Student: A tyrosine follows two prolines in a loop of our target, an aromatic ring-cleaving dioxygenase from Piscirickettsia. How does the 86-residue minibinder meet it?

Target: MYDYHIHLYYDMSTRSVAKLLRNNLHTMLEGVAKVSLLHDKPPYPHPQPMFEIAFPKDLLPKLTQWFKAHRNGLSVLLHPVQNSETDAYHSKGRWMGQPLISG

Starting binder: MTEEEAIKKYKEELAELNEKIIRKLKEAKKRGGSEEEFDRIRQEFYIEIHKIEKKYAKYIDVRILKNIAVDFRFYFDEVADEIENQ

Predicted complex (target, then binder):
């Protein structure tokens, strides 16, 4: 059961960095979390290319620290699972780096 | 509607959406469709799954609702990529 999502955002100039991060996370998290493919065309409602991780709350400290150390300047959104996307992305979401979804 | 009944119907609607959109992707591949056409078809999936999530949100616990959606989205992504890159 997943309690949080992380989105790592990239553009075509940073895609190779995002791919390395995604592949490392996919290997590291096999069996304990879900890691999406790269979305070069951002799926609704995301503003740029990204990939997503869905994970249980007990991984929150580990993944928070991992992204602080490895995001390599890329913007990262961490949010709890909830019904309201507005609340998830804005009031209850946390950004590492430049926020890309604004009110 | 009970939560158990709602979960069953929710999964049925998601499966119908997957089948519909996957069929569109296969047809586009047969026609030699552009990358832009594939992207529009994929966007239809993401928009429609949001609508289905909202439809069932008041009947299903949010963690169950969103976890089921994650499973369907990630499966769809893998299948869609496979079709496009064949």
């Amino acid at each position: 059961m997943y309690d949080y999502h992380i989105h790592l955002y990239y553009d075509m100039s940073t895609r190779s960095v995002a791919k390395l991060l995604r592949n490392n996370l996919h290997t590291m998290l096999e069996g304990v979390a879900k890691v999406s493919l790269l979305h070069d065309k951002p799926p609704y409602p995301h503003p740029q290319p990204m990939f997503e991780i869905a994970f249980p709350k007990d991984l929150l400290p580990k993944l928070t620290q991992w992204f602080k150390a490895h995001r390599n300047g890329l913007s990262v959104l961490l949010h709890p699972v909830q019904n309201s996307e507005t609340d998830a992305y804005h009031s209850k979401g946390r950004w590492m780096g430049q926020p890309l979804i604004s009110g | 509607m009970t939560e158990e009944e709602a979960i069953k119907k929710y999964k049925e609607e998601l499966a119908e959406l997957n089948e519909k959109i996957i069929r569109k992707l296969k047809e586009a591949k047969k026609r030699g469709g552009s990358e832009e056409e594939f992207d529009r078809i994929r966007q239809e999936f993401y928009i429609e799954i949001h609508k289905i999530e909202k439809k069932y949100a008041k009947y299903i616990d949010v963690r169950i609702l969103k976890n089921i959606a994650v499973d369907f989205r990630f499966y769809f992504d893998e299948v869609a990529d496979e079709i496009e890159n064949q």

Tutor: That is the target's Tyr44, and the binder's second helix lies against its loop. The third helix reaches the target's N-terminus, several strand residues and other loops. Each effect we discuss reflects a model's rating of the interface, so structures and outcomes are computed, not measured.

Student: Does D77S favour binding or disfavour it?

Tutor: It is predicted to favour it. In the third helix, Asp77 hydrogen-bonds to the target's His39, whereas serine only grazes His39 and Leu37. The binder's Glu78 now rests against Leu37, so the smaller, neutral side chain may let its neighbour settle. D77S joins the running best, on which each round builds.

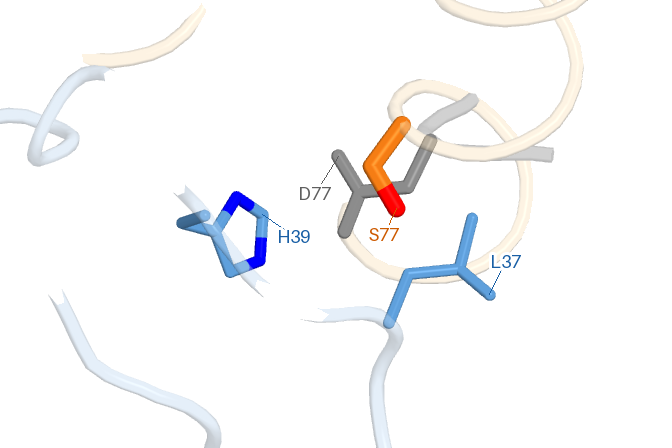
D77S beside target Leu37 and His39, with the old side chain gray, the new one orange and target residues blue. In every panel, a dashed line is a polar contact in that particular model; the text follows the consensus of the predictions, so the two can differ.

Student: For K66L, which way does binding move?

Tutor: Sharply downward in the prediction, so Lys66 stays. Both side chains reach from the third helix to the target's Val81, but the binder's His50 loses its hydrogen bond and contact with target Glu85. Position 66 may need a polar tip, which leucine lacks.

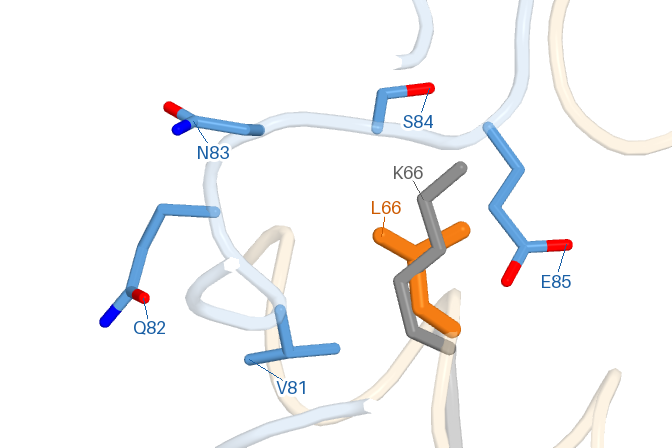
K66L with the target stretch from Val81 to Glu85.

Student: Does R73K leave affinity intact?

Tutor: No, predicted affinity drops steeply, and arginine is kept. Arg73, in the third helix, forms a salt bridge with Glu52 on a target strand, while lysine finds no lasting partner. The second helix also loses packing against target Pro43 and Tyr44. Charge alone seems insufficient without arginine's reach and broad tip.

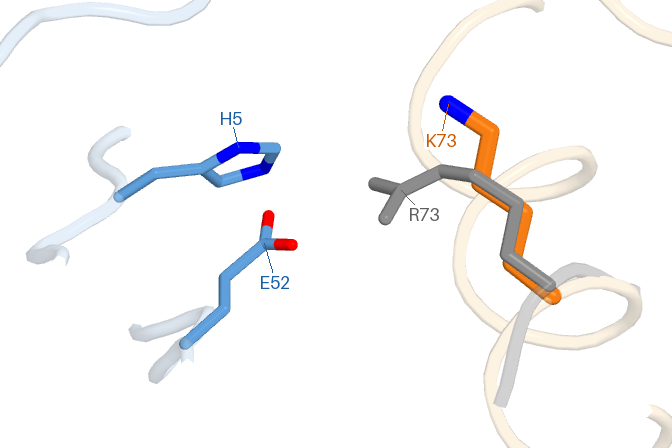
R73K near target His5 and Glu52.

Student: Does D39Y/Y46V help binding or hinder it?

Tutor: It is predicted to hinder it greatly, and the pair is dropped. In the second helix, Tyr39 touches target Lys41 without aspartate's salt bridge, and Val46 still meets target Pro43. The binder's Gln43 loses its hydrogen bonds to that loop's backbone, and Ile47 leaves target Tyr44. Lost bulk at 46 could loosen the fit, but this round cannot separate the changes.

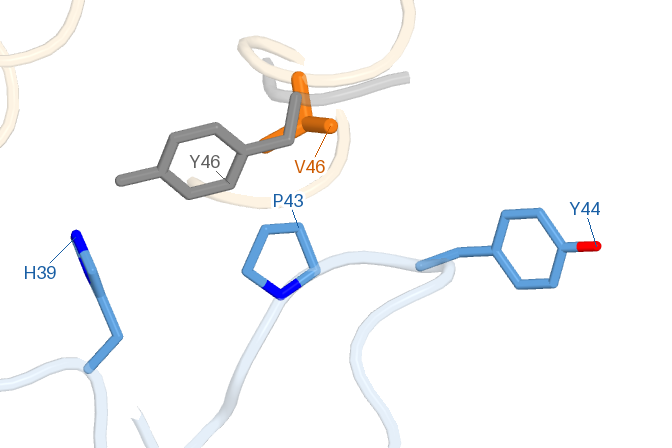
Y46V with target His39, Pro43 and Tyr44.

Student: In which direction does V70L take binding?

Tutor: Far downward, as modelled, so valine remains. Val70, in the third helix, sits against target Tyr2 and Ala54, and leucine exchanges Tyr2 for His5. The binder's His50 and Phe74 lose touch with target Tyr44 and Val35 respectively, although its Glu84 gains a salt bridge to target Lys41. The extra bulk may shift how this particular design sits.

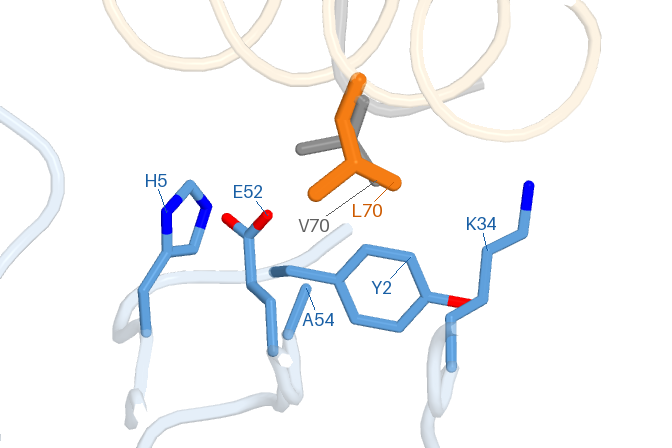
V70L among target Tyr2, His5, Lys34, Glu52 and Ala54.

Student: Is affinity preserved with N67S?

Tutor: Yes, predicted affinity is about the same, and the running best stands. Like asparagine at this third-helix position, serine touches target Met1 and Tyr2 and hydrogen-bonds to the Tyr2 backbone. The binder's Ile64 also gains contact with Met1. A smaller polar residue apparently does the same job.

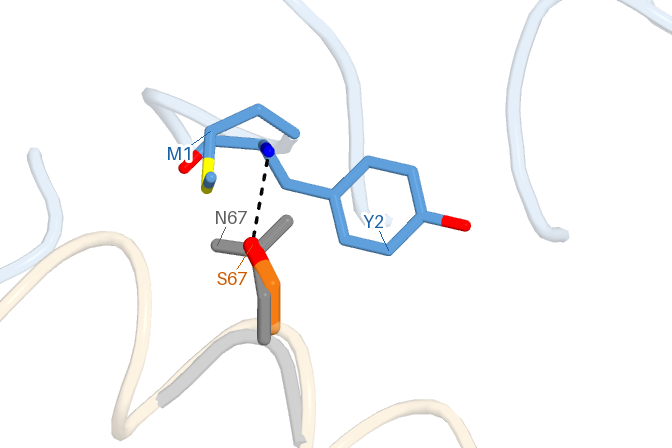
N67S beside target Met1 and Tyr2.

Student: Is R63A favourable or unfavourable for binding?

Tutor: Unfavourable in the prediction, so Arg63 stays in the third helix. Alanine keeps the contact with target Met1 but cannot replace the salt bridge to target Asp3, which probably explains the cost.

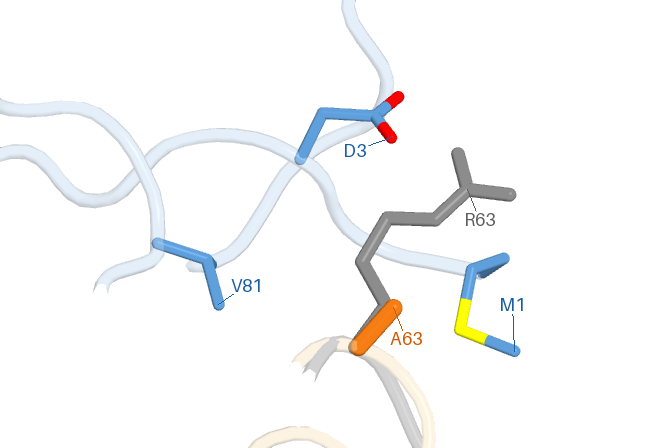
R63A with target Met1, Asp3 and Val81.

Student: For D39Y/K66Q, which way does binding go?

Tutor: Upward: predicted binding improves, and both changes enter the running best. Tyr39 gives up the salt bridge to target Lys41 but still lies against it, and hydrogen-bonds to the target's Pro42 backbone as the binder's Gln43 loses that bond. Gln66 keeps the contact with target Val81 and adds a hydrogen bond to the Gln82 backbone, consistent with a polar tip being useful. Neither change earns the credit alone, though Tyr39 is evidently acceptable in this company.

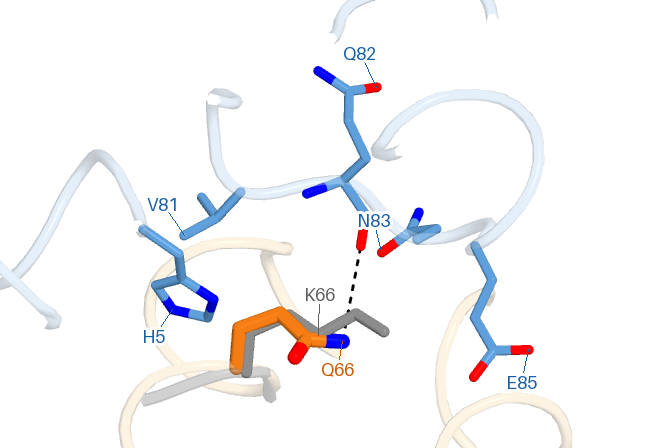
K66Q with target His5, Val81, Gln82, Asn83 and Glu85.

Student: Does affinity hold with L65R?

Tutor: No, computed affinity falls, and leucine is retained. Leu65, in the third helix, only brushes target Asn83, while arginine hydrogen-bonds to it. The contacts do not explain the decline, and they show that an added hydrogen bond need not be a gain.

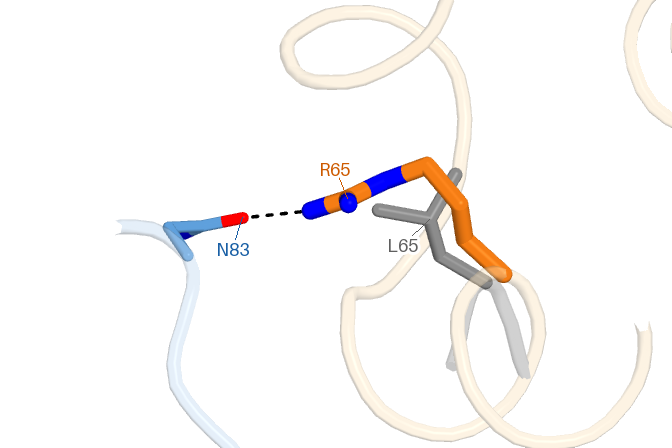
L65R beside target Asn83.

Student: Does N67L favour binding or disfavour it?

Tutor: It strongly disfavours it in the model, so Asn67 stays. Leucine leaves target Met1 and Tyr2 for Asp58 and Leu59, suggesting a different placement of the binder. The binder's Gln43 lets go of target Tyr44, and its Glu35 loses a salt bridge to target Lys41.

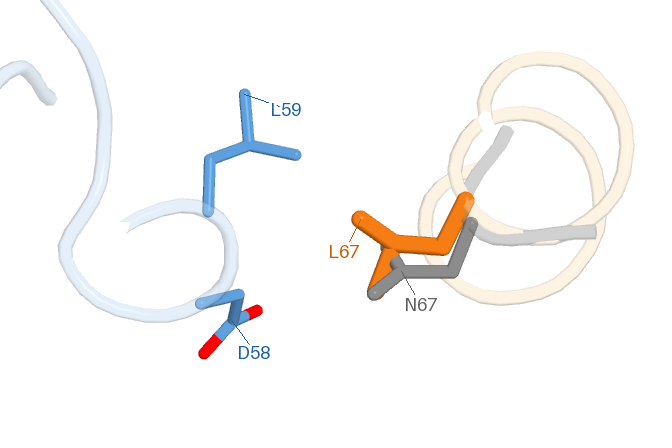
N67L near target Asp58 and Leu59, with the old binder laid onto the new pose.

Student: Where does V70E send binding?

Tutor: Downward: predicted binding deteriorates, and the change is dropped. Valine touches target Ala54, whereas glutamate meets Tyr2 and His5 and brings its negative charge near the target's Glu52 and Glu85. The binder's Arg73 and Phe74 both lose their hold on Glu52. Repulsion is a plausible cause.

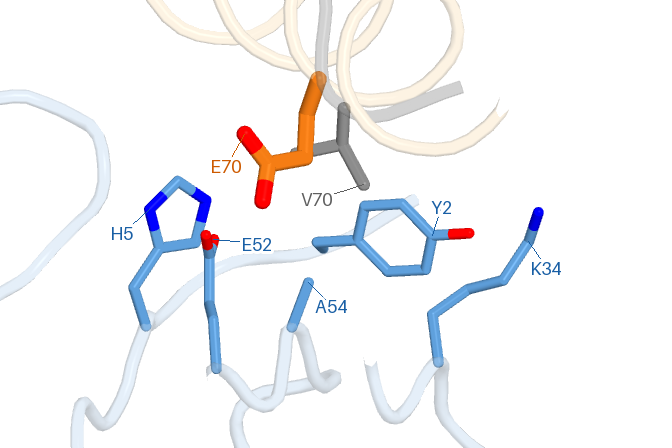
V70E among target Tyr2, His5, Lys34, Glu52 and Ala54.

Student: Does Q43F/I47V leave affinity intact?

Tutor: No, modelled affinity falls a long way, and neither change is kept. Both second-helix positions still touch target Tyr44, but phenylalanine loses glutamine's contact with Pro43 and its hydrogen bond to the Tyr44 backbone. That bond may matter, though the shorter valine could also contribute.

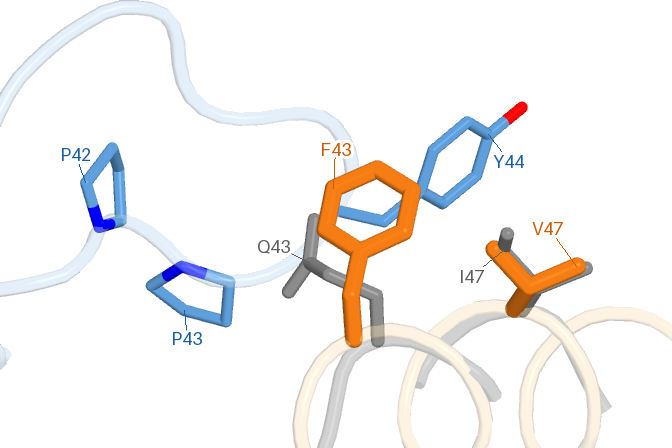
Q43F/I47V against target Pro42, Pro43 and Tyr44.

Student: Does F74D work for binding or against it?

Tutor: Heavily against it, by prediction, so Phe74 stays. Its ring extends from the third helix across target Lys34, Val35, Ser36 and Glu52. Aspartate instead touches Ser36 and Leu37, hydrogen-bonding to the Leu37 backbone and His39. Second-helix contacts also rearrange, bringing the binder's Arg42 near the like-charged target Lys41. The new polar bonds seem a poor substitute for a broad aromatic surface.

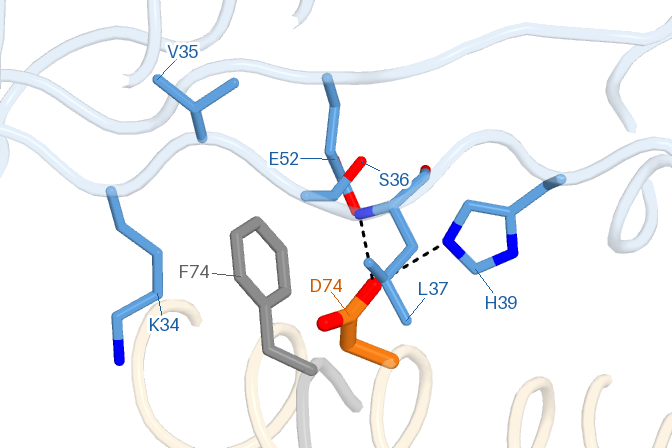
F74D with target Lys34 through Leu37, His39 and Glu52.

Student: For D81H, what is the direction of any change in binding?

Tutor: Upward in the prediction, and His81 joins the running best. Late in the third helix, aspartate hardly reaches target Leu37, while histidine rests against it, and a largely neutral ring probably suits leucine better. Elsewhere, the binder's Gln43 regains its bond to the target's Pro42 backbone and Val70 adds target Tyr2 and His5, although Glu35 loses its salt bridge to target Lys41.

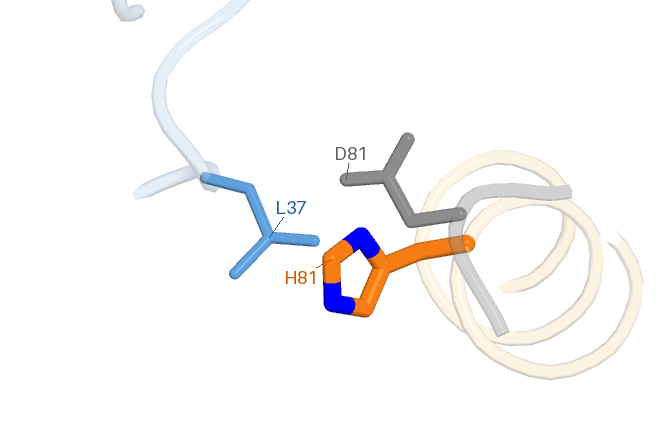
D81H beside target Leu37.

Student: Is affinity maintained with N67Y?

Tutor: Yes, predicted affinity is roughly unchanged, and the running best keeps asparagine. Tyrosine stays against target Met1 and Tyr2 without the backbone hydrogen bond. The binder's Val70 loses target Tyr2 and His5, and His81 loses Leu37. That hydrogen bond therefore looks dispensable here, and its loss alone is unlikely to explain N67L.

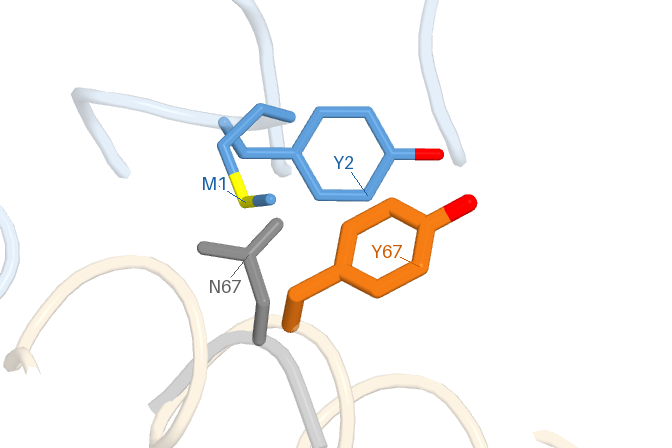
N67Y beside target Met1 and Tyr2.

Student: Does R23K/V70L favour binding or disfavour it?

Tutor: Neither, it seems from the prediction, so the pair is not adopted. Position 23, in the first helix, has no lasting target contact with either residue. Leu70 keeps target Tyr2 and Ala54 but loses His5. Since V70L is very costly in the earlier design, its effect appears to depend on the surrounding sequence, though we cannot say which difference matters.

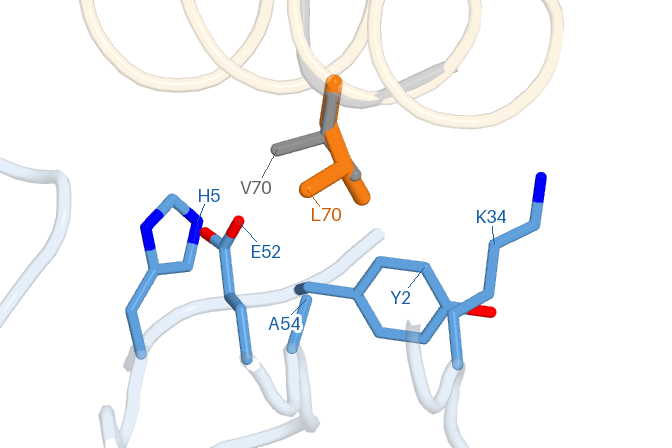
V70L with target Tyr2, His5, Lys34, Glu52 and Ala54.

Student: Which way does binding move with A57K/I64E?

Tutor: Downward, as computed, and the running best stands. Position 57, in the second helix, makes no stable target contact before or after, and position 64, in the third, only skims target Met1 either way. The binder's Val70 loses target Ala54, but the changed residues' own contacts offer no explanation.

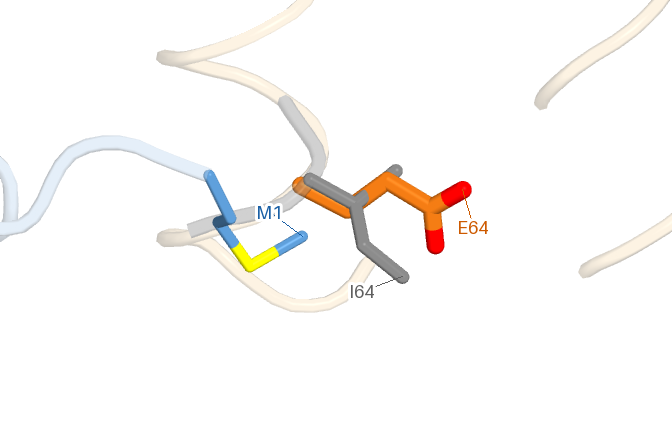
I64E beside target Met1.

Student: Which design is best overall?

Tutor: The one carrying D39Y/K66Q/D77S/D81H. Its predicted binding is far better than the starting binder's, and its interface is modelled with confidence.

Final binder: MTEEEAIKKYKEELAELNEKIIRKLKEAKKRGGSEEEFYRIRQEFYIEIHKIEKKYAKYIDVRILQNIAVDFRFYFSEVAHEIENQ

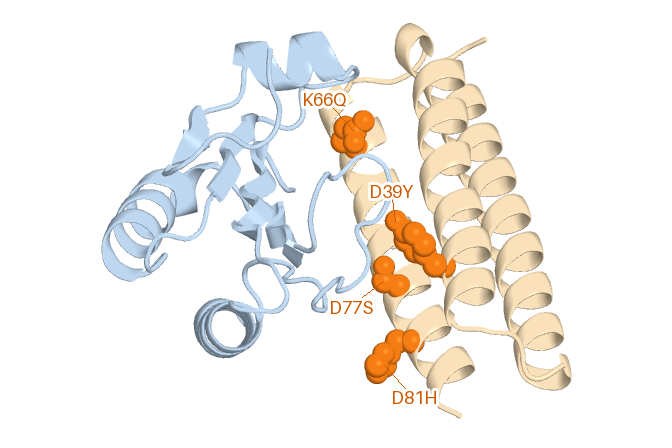
The whole final complex, with the target pale blue, the binder pale orange and side chains that differ from the start as orange spheres.

Student: So what does this target want from a binder?

Tutor: On the third helix, the predictions favour arginines at 63 and 73 to pair with target Asp3 and Glu52, and phenylalanine at 74 to cover target Lys34 through Ser36. Near target Leu37, they prefer serine at 77 and histidine at 81 to aspartates. Compact, nonpolar valine is the safest choice at 70, while 67 accepts asparagine, serine or tyrosine against the target's N-terminus. The binder's Asp71 also pairs with target Lys34, though no round tests it.

On the second helix, they favour Tyr39, Gln43, Tyr46 and Ile47 along the target's Lys41 to Tyr44 loop, combining backbone hydrogen bonds with bulky packing. That evidence comes from paired changes, as does the support for Gln66 in the third helix, which in the final design touches target Val81 without its earlier hydrogen bond.

The predictions argue against acidic residues at 70 or 74, leucine at 66 or 67, arginine at 65, and shortening either salt-bridging arginine. They also favour judging each change across the whole interface, since several costly changes on the third helix come with lost contacts on the second.